# Mutating a nanobody against an HTH HARE-type domain

The target is an HTH HARE-type domain-containing protein from Bacteroidota.

Target sequence: MLNKLTLHEAIIEVLESKPGKKATTQEIASEINSKKLYIRKDKQQLPAYQVMMRTKLAKGRYHHLFDFMEPDIVKLKNIYTLK

Starting nanobody, numbered sequentially along the chain: QVQLVESGGGLVQAGDSLRLSCAASGRTFSLGIVGWFRQALGKEREFVAVIKLSDGKTYYTDSVKGRFTISRDNAKNTVYLQMNSLKPEDTAVYYCARSPLRTLYLAVLEEIYRYWGQGTQVTVSS

The two are predicted to dock like this:
Amino acid sequence: MLNKLTLHEAIIEVLESKPGKKATTQEIASEINSKKLYIRKDKQQLPAYQVMMRTKLAKGRYHHLFDFMEPDIVKLKNIYTLK
Amino acid sequence: QVQLVESGGGLVQAGDSLRLSCAASGRTFSLGIVGWFRQALGKEREFVAVIKLSDGKTYYTDSVKGRFTISRDNAKNTVYLQMNSLKPEDTAVYYCARSPLRTLYLAVLEEIYRYWGQGTQVTVSS
């Protein structure tokens, strides 16, 4: 349950602990794989391009959570600040 | 599956205190965050408070700071919202919600919460 994250949830988990709340798609994929935050149905390693597809593409479904900075950086949006 | 059940709501007078409970059933209650939201009649649901289950760190919306305290009892899989010095504007349905994420950064966003209780009514009369 608590360790069964969707891909976008796993990306959030990685970025939350990063300086500036940002990382490259490769760094994100590597950490997701090493910590097993998200496991593909086919059990293959998560490639960096799938991080890019989820955050940059996916018909904009996740643009309210992520900024994509070319060529390969994903950042959590600064939607609000709790004091 | 995780199920959340709120309890402790009721009708009280301004200045009174009330403690809400959010009991989780199912699997263990050791990671993630639990938040409280409230919805007054005719208004959008709004964030109230959140606690990170691993370390007890908390955040509160400004209008409840100093009056409300969120706490956890991990052994009982329960989170509490102690509401002191209640005001008529605190009248709402209160919902607890849980996310597997450990971030307090996005905790005010309802969408990060995967599980929601049915809500408990709190009514504060003047």

All structures and binding effects here are computational predictions, not experimental measurements.

## Round 1: Leu106Phe and Glu111Trp

In the binder's CDR3 loop, Leu106 rests against target Ile12 and Ile79, while Glu111 hydrogen-bonds to target His64. For this variant, predicted binding persists about unchanged, so the starting design remains the baseline.

Phe106 additionally reaches target Leu65 and Leu76, and Trp111 touches His64 without the hydrogen bond. The extra packing may offset the lost bond.

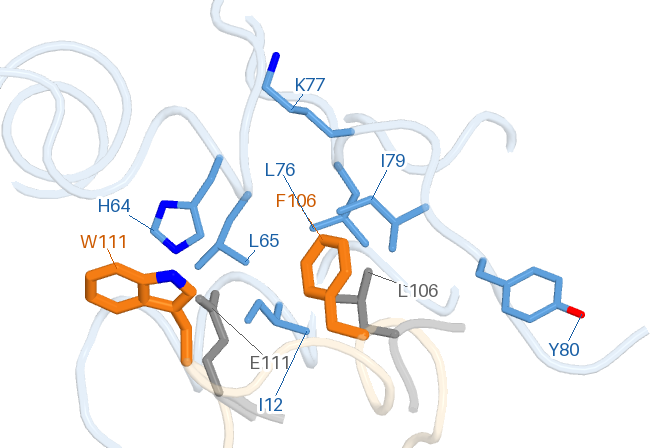
Leu106Phe and Glu111Trp near target Ile12, His64 and Ile79, with old side chains gray, new ones orange and target residues blue. Each close-up shows one of several predicted models, with close polar atoms joined by dashes; the text counts only contacts that most of the models share.

## Round 2: Arg102His and Val108Ala

In CDR3, Arg102 forms a salt bridge with target Glu13, and Val108 lies against target Tyr80 and Leu82. The variant is predicted to perform better than the baseline and replaces it.

His102 packs against Glu13 and hydrogen-bonds to it through both backbone and side chain, while Ala108 keeps only Tyr80. Binder residues 103 to 105 also gain contacts. Shorter side chains may let the loop settle closer, though neither mutation can be credited alone.

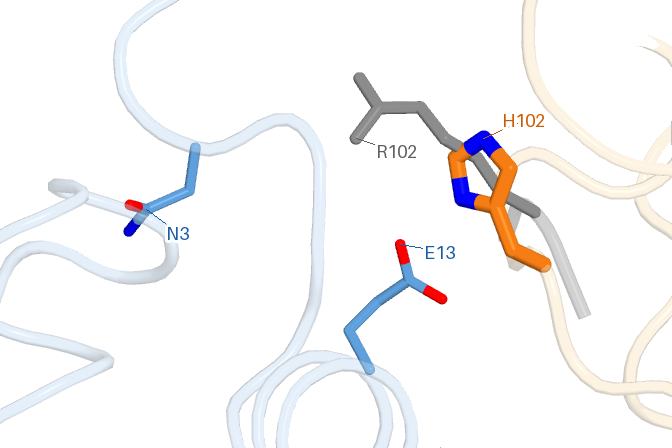
Arg102His with target Asn3 and Glu13.

## Round 3: Leu31Gln and Tyr59Phe

Leu31 in CDR1 has no lasting target contact, and Tyr59 in CDR2 now leans on target Tyr80. The predicted outcome relative to the baseline is a gain, and both mutations are kept.

Gln31 also stays clear of the target, and Phe59 retains Tyr80. Ring packing needs no hydroxyl, but the contacts do not explain the gain, and a few in CDR3 even disappear.

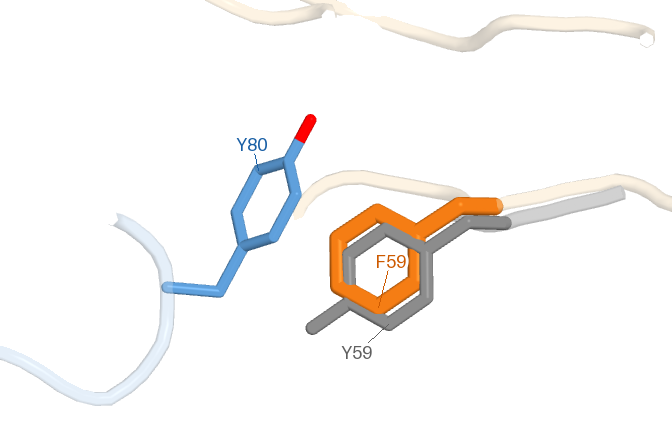
Tyr59Phe beside target Tyr80.

## Round 4: Phe59Tyr and Ala108Asn

Binder Phe59 and Ala108 both touch target Tyr80, and Ala108 also hydrogen-bonds to it through its backbone. For this variant, modelled binding deteriorates, and the baseline stands.

The binder shifts, and both new residues meet target Leu82 instead, with Tyr59 bonding to its backbone. Binder Tyr105 loses its main-chain hydrogen bond with target Ile79. The larger, more polar pair may fit poorly around Tyr80.

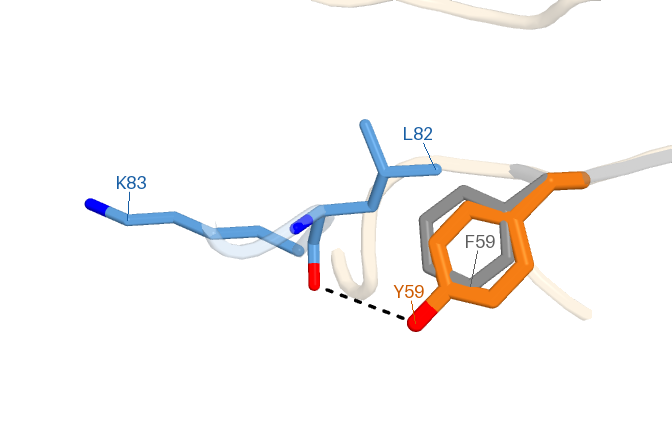
Phe59Tyr near target Leu82 and Lys83, with the old binder overlaid on the new pose.

## Round 5: Leu101Lys and Tyr105Thr

In CDR3, Leu101 sits against target helix residues Glu9, Ile12 and Glu13. Tyr105 spans target Lys21 and Leu76 to Asn78, pairing backbones with Ile79. The variant is predicted to perform far worse than the baseline and is dropped.

No reliable bound arrangement emerges. Lysine might seem suited to the glutamates, but leucine probably supplies nonpolar packing that a charged residue replaces poorly. Removing the tyrosine ring could also contribute.

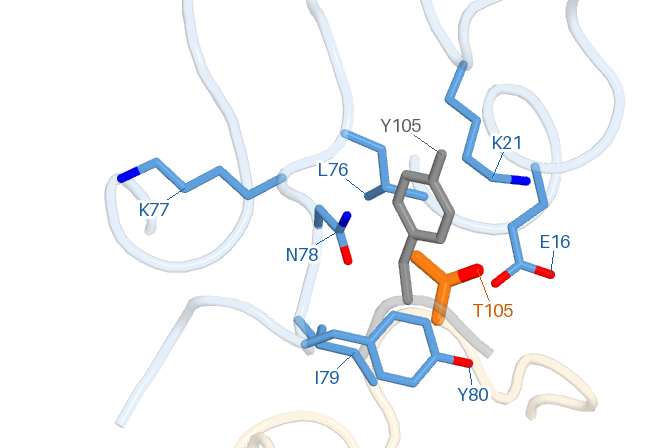
Tyr105Thr with target Lys21, Leu76, Asn78 and Ile79.

## Round 6: Leu101Phe and Glu111Gly

Binder Leu101 covers the target helix around Ile12, and Glu111 bonds to target His64. The computed outcome is a large loss against the baseline, which stays.

The binder cannot be placed with confidence. A rigid ring may be too bulky at 101, while glycine removes the side chain that meets His64; either could be responsible.

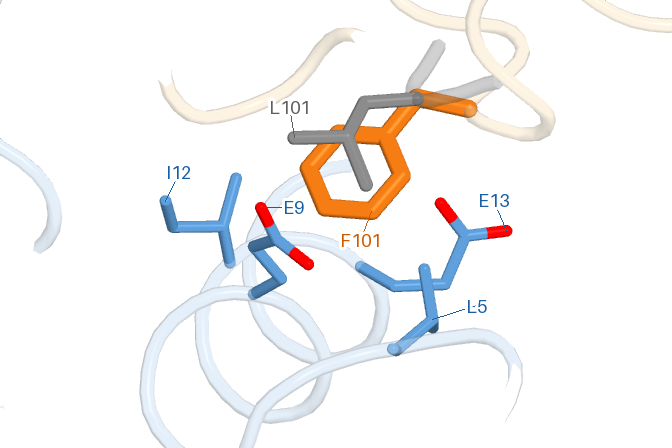
Leu101Phe with target Leu5, Glu9, Ile12 and Glu13.

## Round 7: Phe59Tyr and His102Ser

Binder Phe59 contacts target Tyr80, and His102 hydrogen-bonds to target Glu13. For this variant, predicted binding deteriorates sharply, and neither mutation is kept.

Ser102 preserves the bonds to Glu13, but Tyr59 moves to target Leu82. The backbone pairing with target Ile79 disappears, and binder Leu106 leaves target Leu65 and Leu76. Retaining the Glu13 bonds is apparently not enough to keep the loop seated.

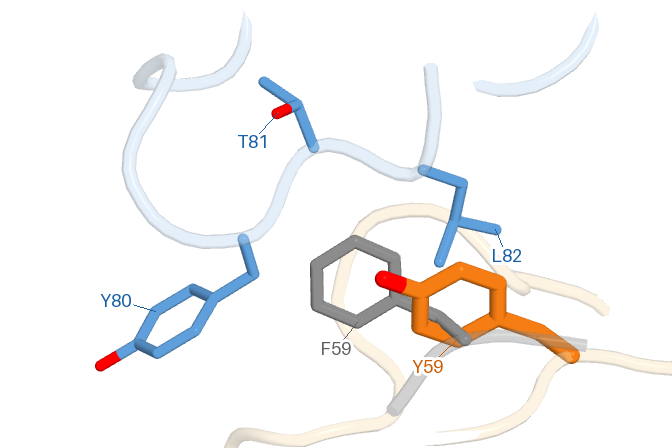
Phe59Tyr with target Tyr80, Thr81 and Leu82.

## Round 8: Arg98Trp and Ile112Leu

Neither of these CDR3 residues touches the target consistently in the baseline. The variant is predicted to perform better and becomes the new baseline.

Leu112 reaches target Ile12, while Trp98 makes no persistent contact. Leucine's different branching may suit this nonpolar patch, although tryptophan could act indirectly on loop shape.

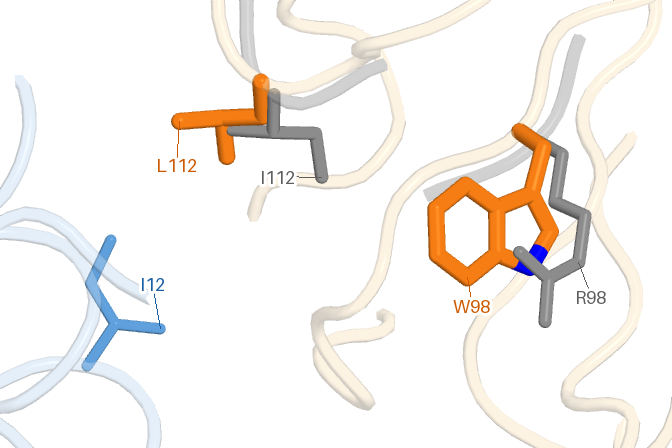
Arg98Trp and Ile112Leu with target Ile12.

## Round 9: Lys52His and Glu111Asn

Lys52 in CDR2 only grazes target Glu16, whereas binder Glu111 packs against and bonds to target His64. The predicted outcome is a large loss, leaving the baseline in place.

Neither new residue holds a target contact. Asparagine is shorter than glutamate and uncharged, so it plausibly cannot engage His64, though His52 may share the blame.

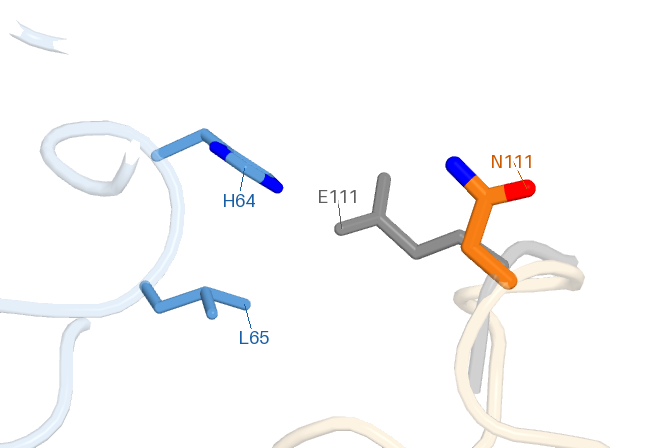
Glu111Asn with target His64 and Leu65.

## Round 10: Phe59Tyr and Pro100Asn

Binder Phe59 rests on target Tyr80, and Pro100 in CDR3 on target Leu5. For this variant, binding is expected to deteriorate greatly, so the baseline holds.

Asn100 merely brushes the target. Tyr59 again meets target Leu82, now bonding to the Lys83 backbone, while binder Phe47 and Leu104 lose Tyr80. The hydroxyl may favor a competing arrangement, and losing proline may loosen CDR3.

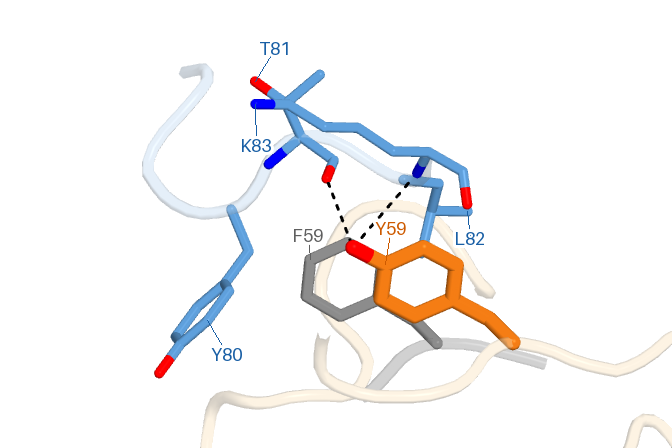
Phe59Tyr with target Tyr80, Leu82 and Lys83.

## Round 11: Lys52Arg and Tyr105Asp

Binder Lys52 scarcely reaches target Glu16, and Tyr105 lies across target Lys21 and Leu76 to Asn78. The variant is predicted to outperform the baseline, and both mutations carry forward.

Arg52 forms a salt bridge with Glu16, probably helped by its longer reach. Asp105 gives up most of the ring's packing but hydrogen-bonds to Asn78 and keeps the backbone pairing with target Ile79. Together, these polar contacts seem to outweigh the lost surface.

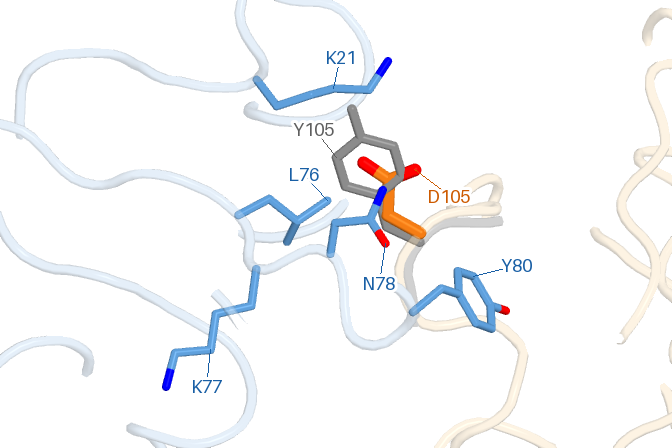
Tyr105Asp with target Lys21, Leu76, Lys77 and Asn78.

## Round 12: Leu101Phe and Thr103Ser

Both CDR3 residues touch target Ile12, and Leu101 also meets Glu9 and Glu13. The computed outcome against the baseline is a large loss, and the variant is discarded.

There is no trustworthy pose to interpret. A second setback with Phe101 suggests that the helix prefers leucine's shape, although losing threonine's methyl group may matter too.

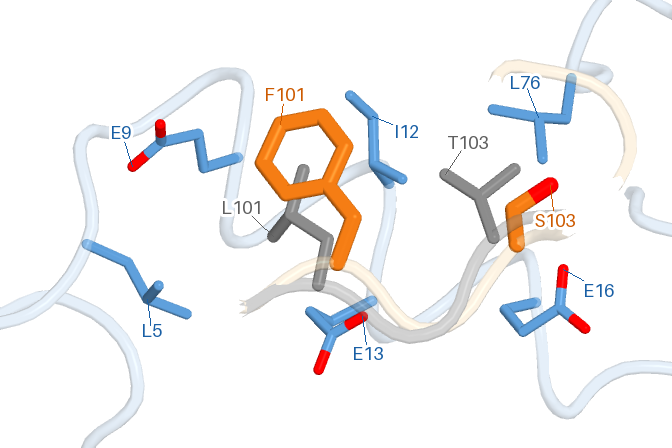
Leu101Phe and Thr103Ser overlaid on the earlier design's pose, near target Glu9, Ile12 and Glu13.

## Round 13: Phe59Ile and Asp105His

Binder Phe59 touches target Tyr80, while Asp105 bonds to target Asn78 and Ile79. For this variant, predicted binding deteriorates, and the baseline is retained.

Ile59 still meets Tyr80. His105 rests against target Lys21 and Asn78 without either hydrogen bond, and binder Leu104 and Ala107 lose their backbone bonds to Tyr80. This thinner network is a likely cause.

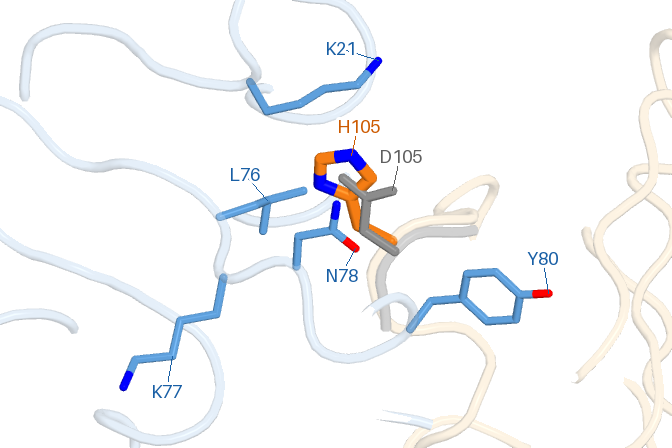
Asp105His with target Lys21, Asn78 and Tyr80.

## Round 14: Leu104Tyr and Asp105Glu

In CDR3, the Leu104 backbone bonds to target Tyr80, and Asp105 bonds to target Asn78 and Ile79. The variant is predicted to perform far worse than the baseline and is set aside.

Glu105 keeps the Ile79 pairing but loses the Asn78 bond and brings its negative charge near target Glu16. The Tyr104 backbone bonds to Glu16 instead of Tyr80. Repulsion and rearranged hydrogen bonds may both contribute.

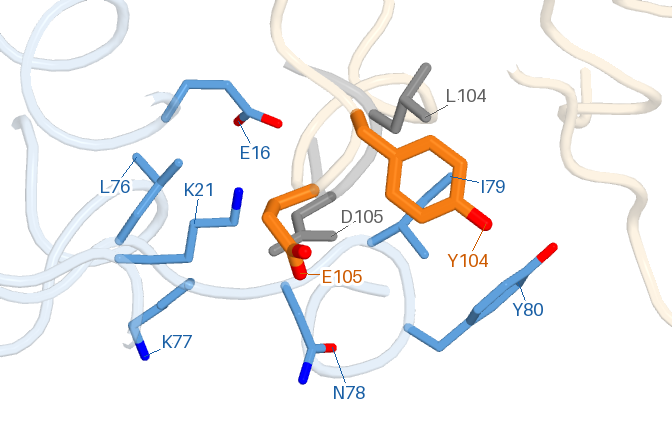
Leu104Tyr and Asp105Glu with target Glu16, Asn78 and Tyr80.

## Round 15: Asp105Pro and Leu106Pro

Binder Asp105 pairs backbones with target Ile79, and Leu106 nestles among target Ile12, Leu65, Leu76 and Lys77. The modelled outcome is a large loss, so the baseline is unchanged.

The binder repositions, with both prolines touching target Glu16. The Ile79 pairing and the salt bridge from binder Arg52 vanish. Proline lacks an amide hydrogen and restricts the backbone, so two in succession probably distort the loop.

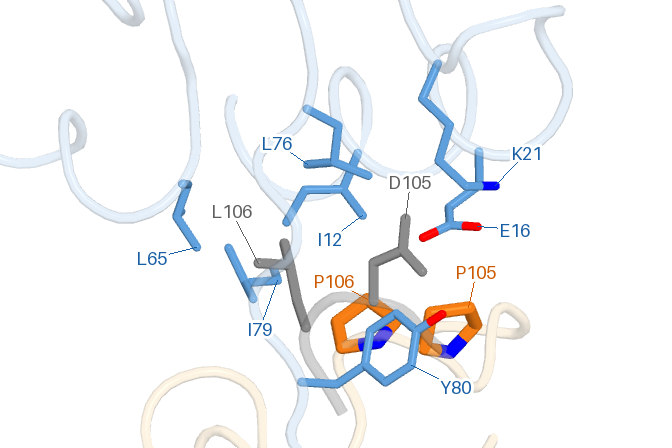
Asp105Pro and Leu106Pro with target Ile12, Glu16, Ile79 and Tyr80.

## Round 16: Pro100Asn and His102Arg

Binder Pro100 contacts target Leu5, and His102 bonds to target Glu13. For this variant, predicted binding deteriorates steeply, and neither mutation is adopted.

Asn100 bonds to the backbone of target Lys4, while Arg102 adds a salt bridge to Glu13 and a bond to target Ser17. However, the Leu5 packing goes, as do the bonds from binder Leu104 and Ala107 to target Tyr80. The new polar contacts may come at the expense of the loop's overall fit.

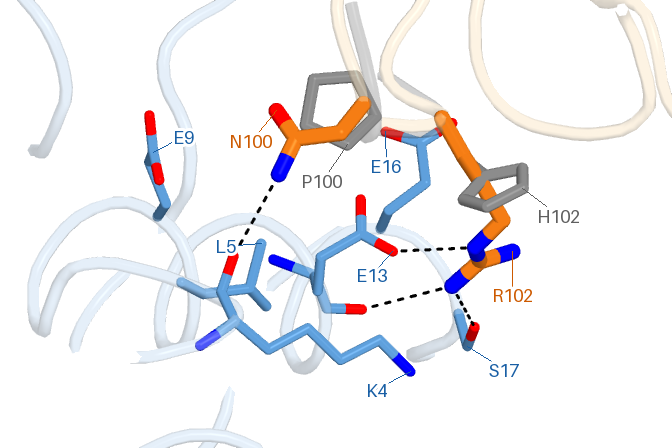
Pro100Asn and His102Arg with target Lys4, Leu5, Glu13 and Ser17.

## The resulting design

The best design is the round 11 baseline, carrying Leu31Gln, Lys52Arg, Tyr59Phe, Arg98Trp, Arg102His, Tyr105Asp, Val108Ala and Ile112Leu. It is predicted to bind far better than the start, with a confidently modelled interface.

Final sequence: QVQLVESGGGLVQAGDSLRLSCAASGRTFSQGIVGWFRQALGKEREFVAVIRLSDGKTFYTDSVKGRFTISRDNAKNTVYLQMNSLKPEDTAVYYCAWSPLHTLDLAALEELYRYWGQGTQVTVSS

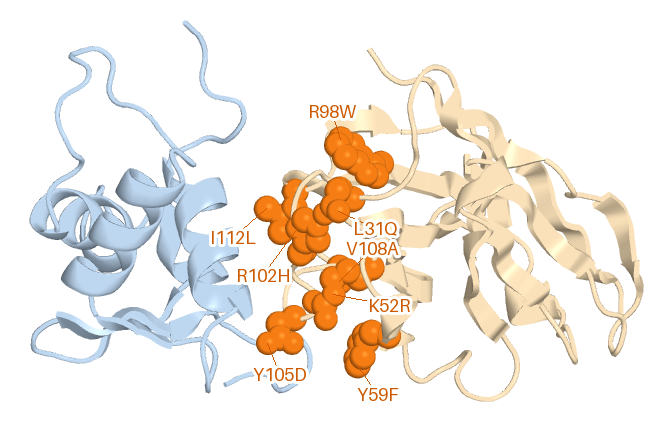
The final complex, with the target pale blue, the binder pale orange and side chains that differ from the start as orange spheres.

## What this target wants

Because the mutations come in pairs, preferences at single positions are inferences. The predictions favor a CDR3 with nonpolar anchors: Pro100 on target Leu5, Leu101 and Thr103 on target Ile12, Leu106 among target Ile12, Leu65 and Leu76, and Leu109 on target Ile79. Around target Tyr80, they favor binder Phe47, Phe59 and a small Ala108, supported by backbone hydrogen bonds from positions 104, 107 and 108.

The favored polar side chains are those of suitable reach. Binder Arg52 meets target Glu16, His102 meets Glu13, Glu111 meets His64, and Arg114 meets Glu9. A short Asp105 bonds to target Asn78 while its backbone pairs with Ile79.

The predictions disfavor variants that replace binder Pro100 or Leu101, restore Tyr59, shorten Glu111, put histidine or glutamate at 105, or place prolines at 105 and 106. Overall, they favor preserving the loop's backbone bonds to target Ile79 and Tyr80 over adding side-chain contacts elsewhere.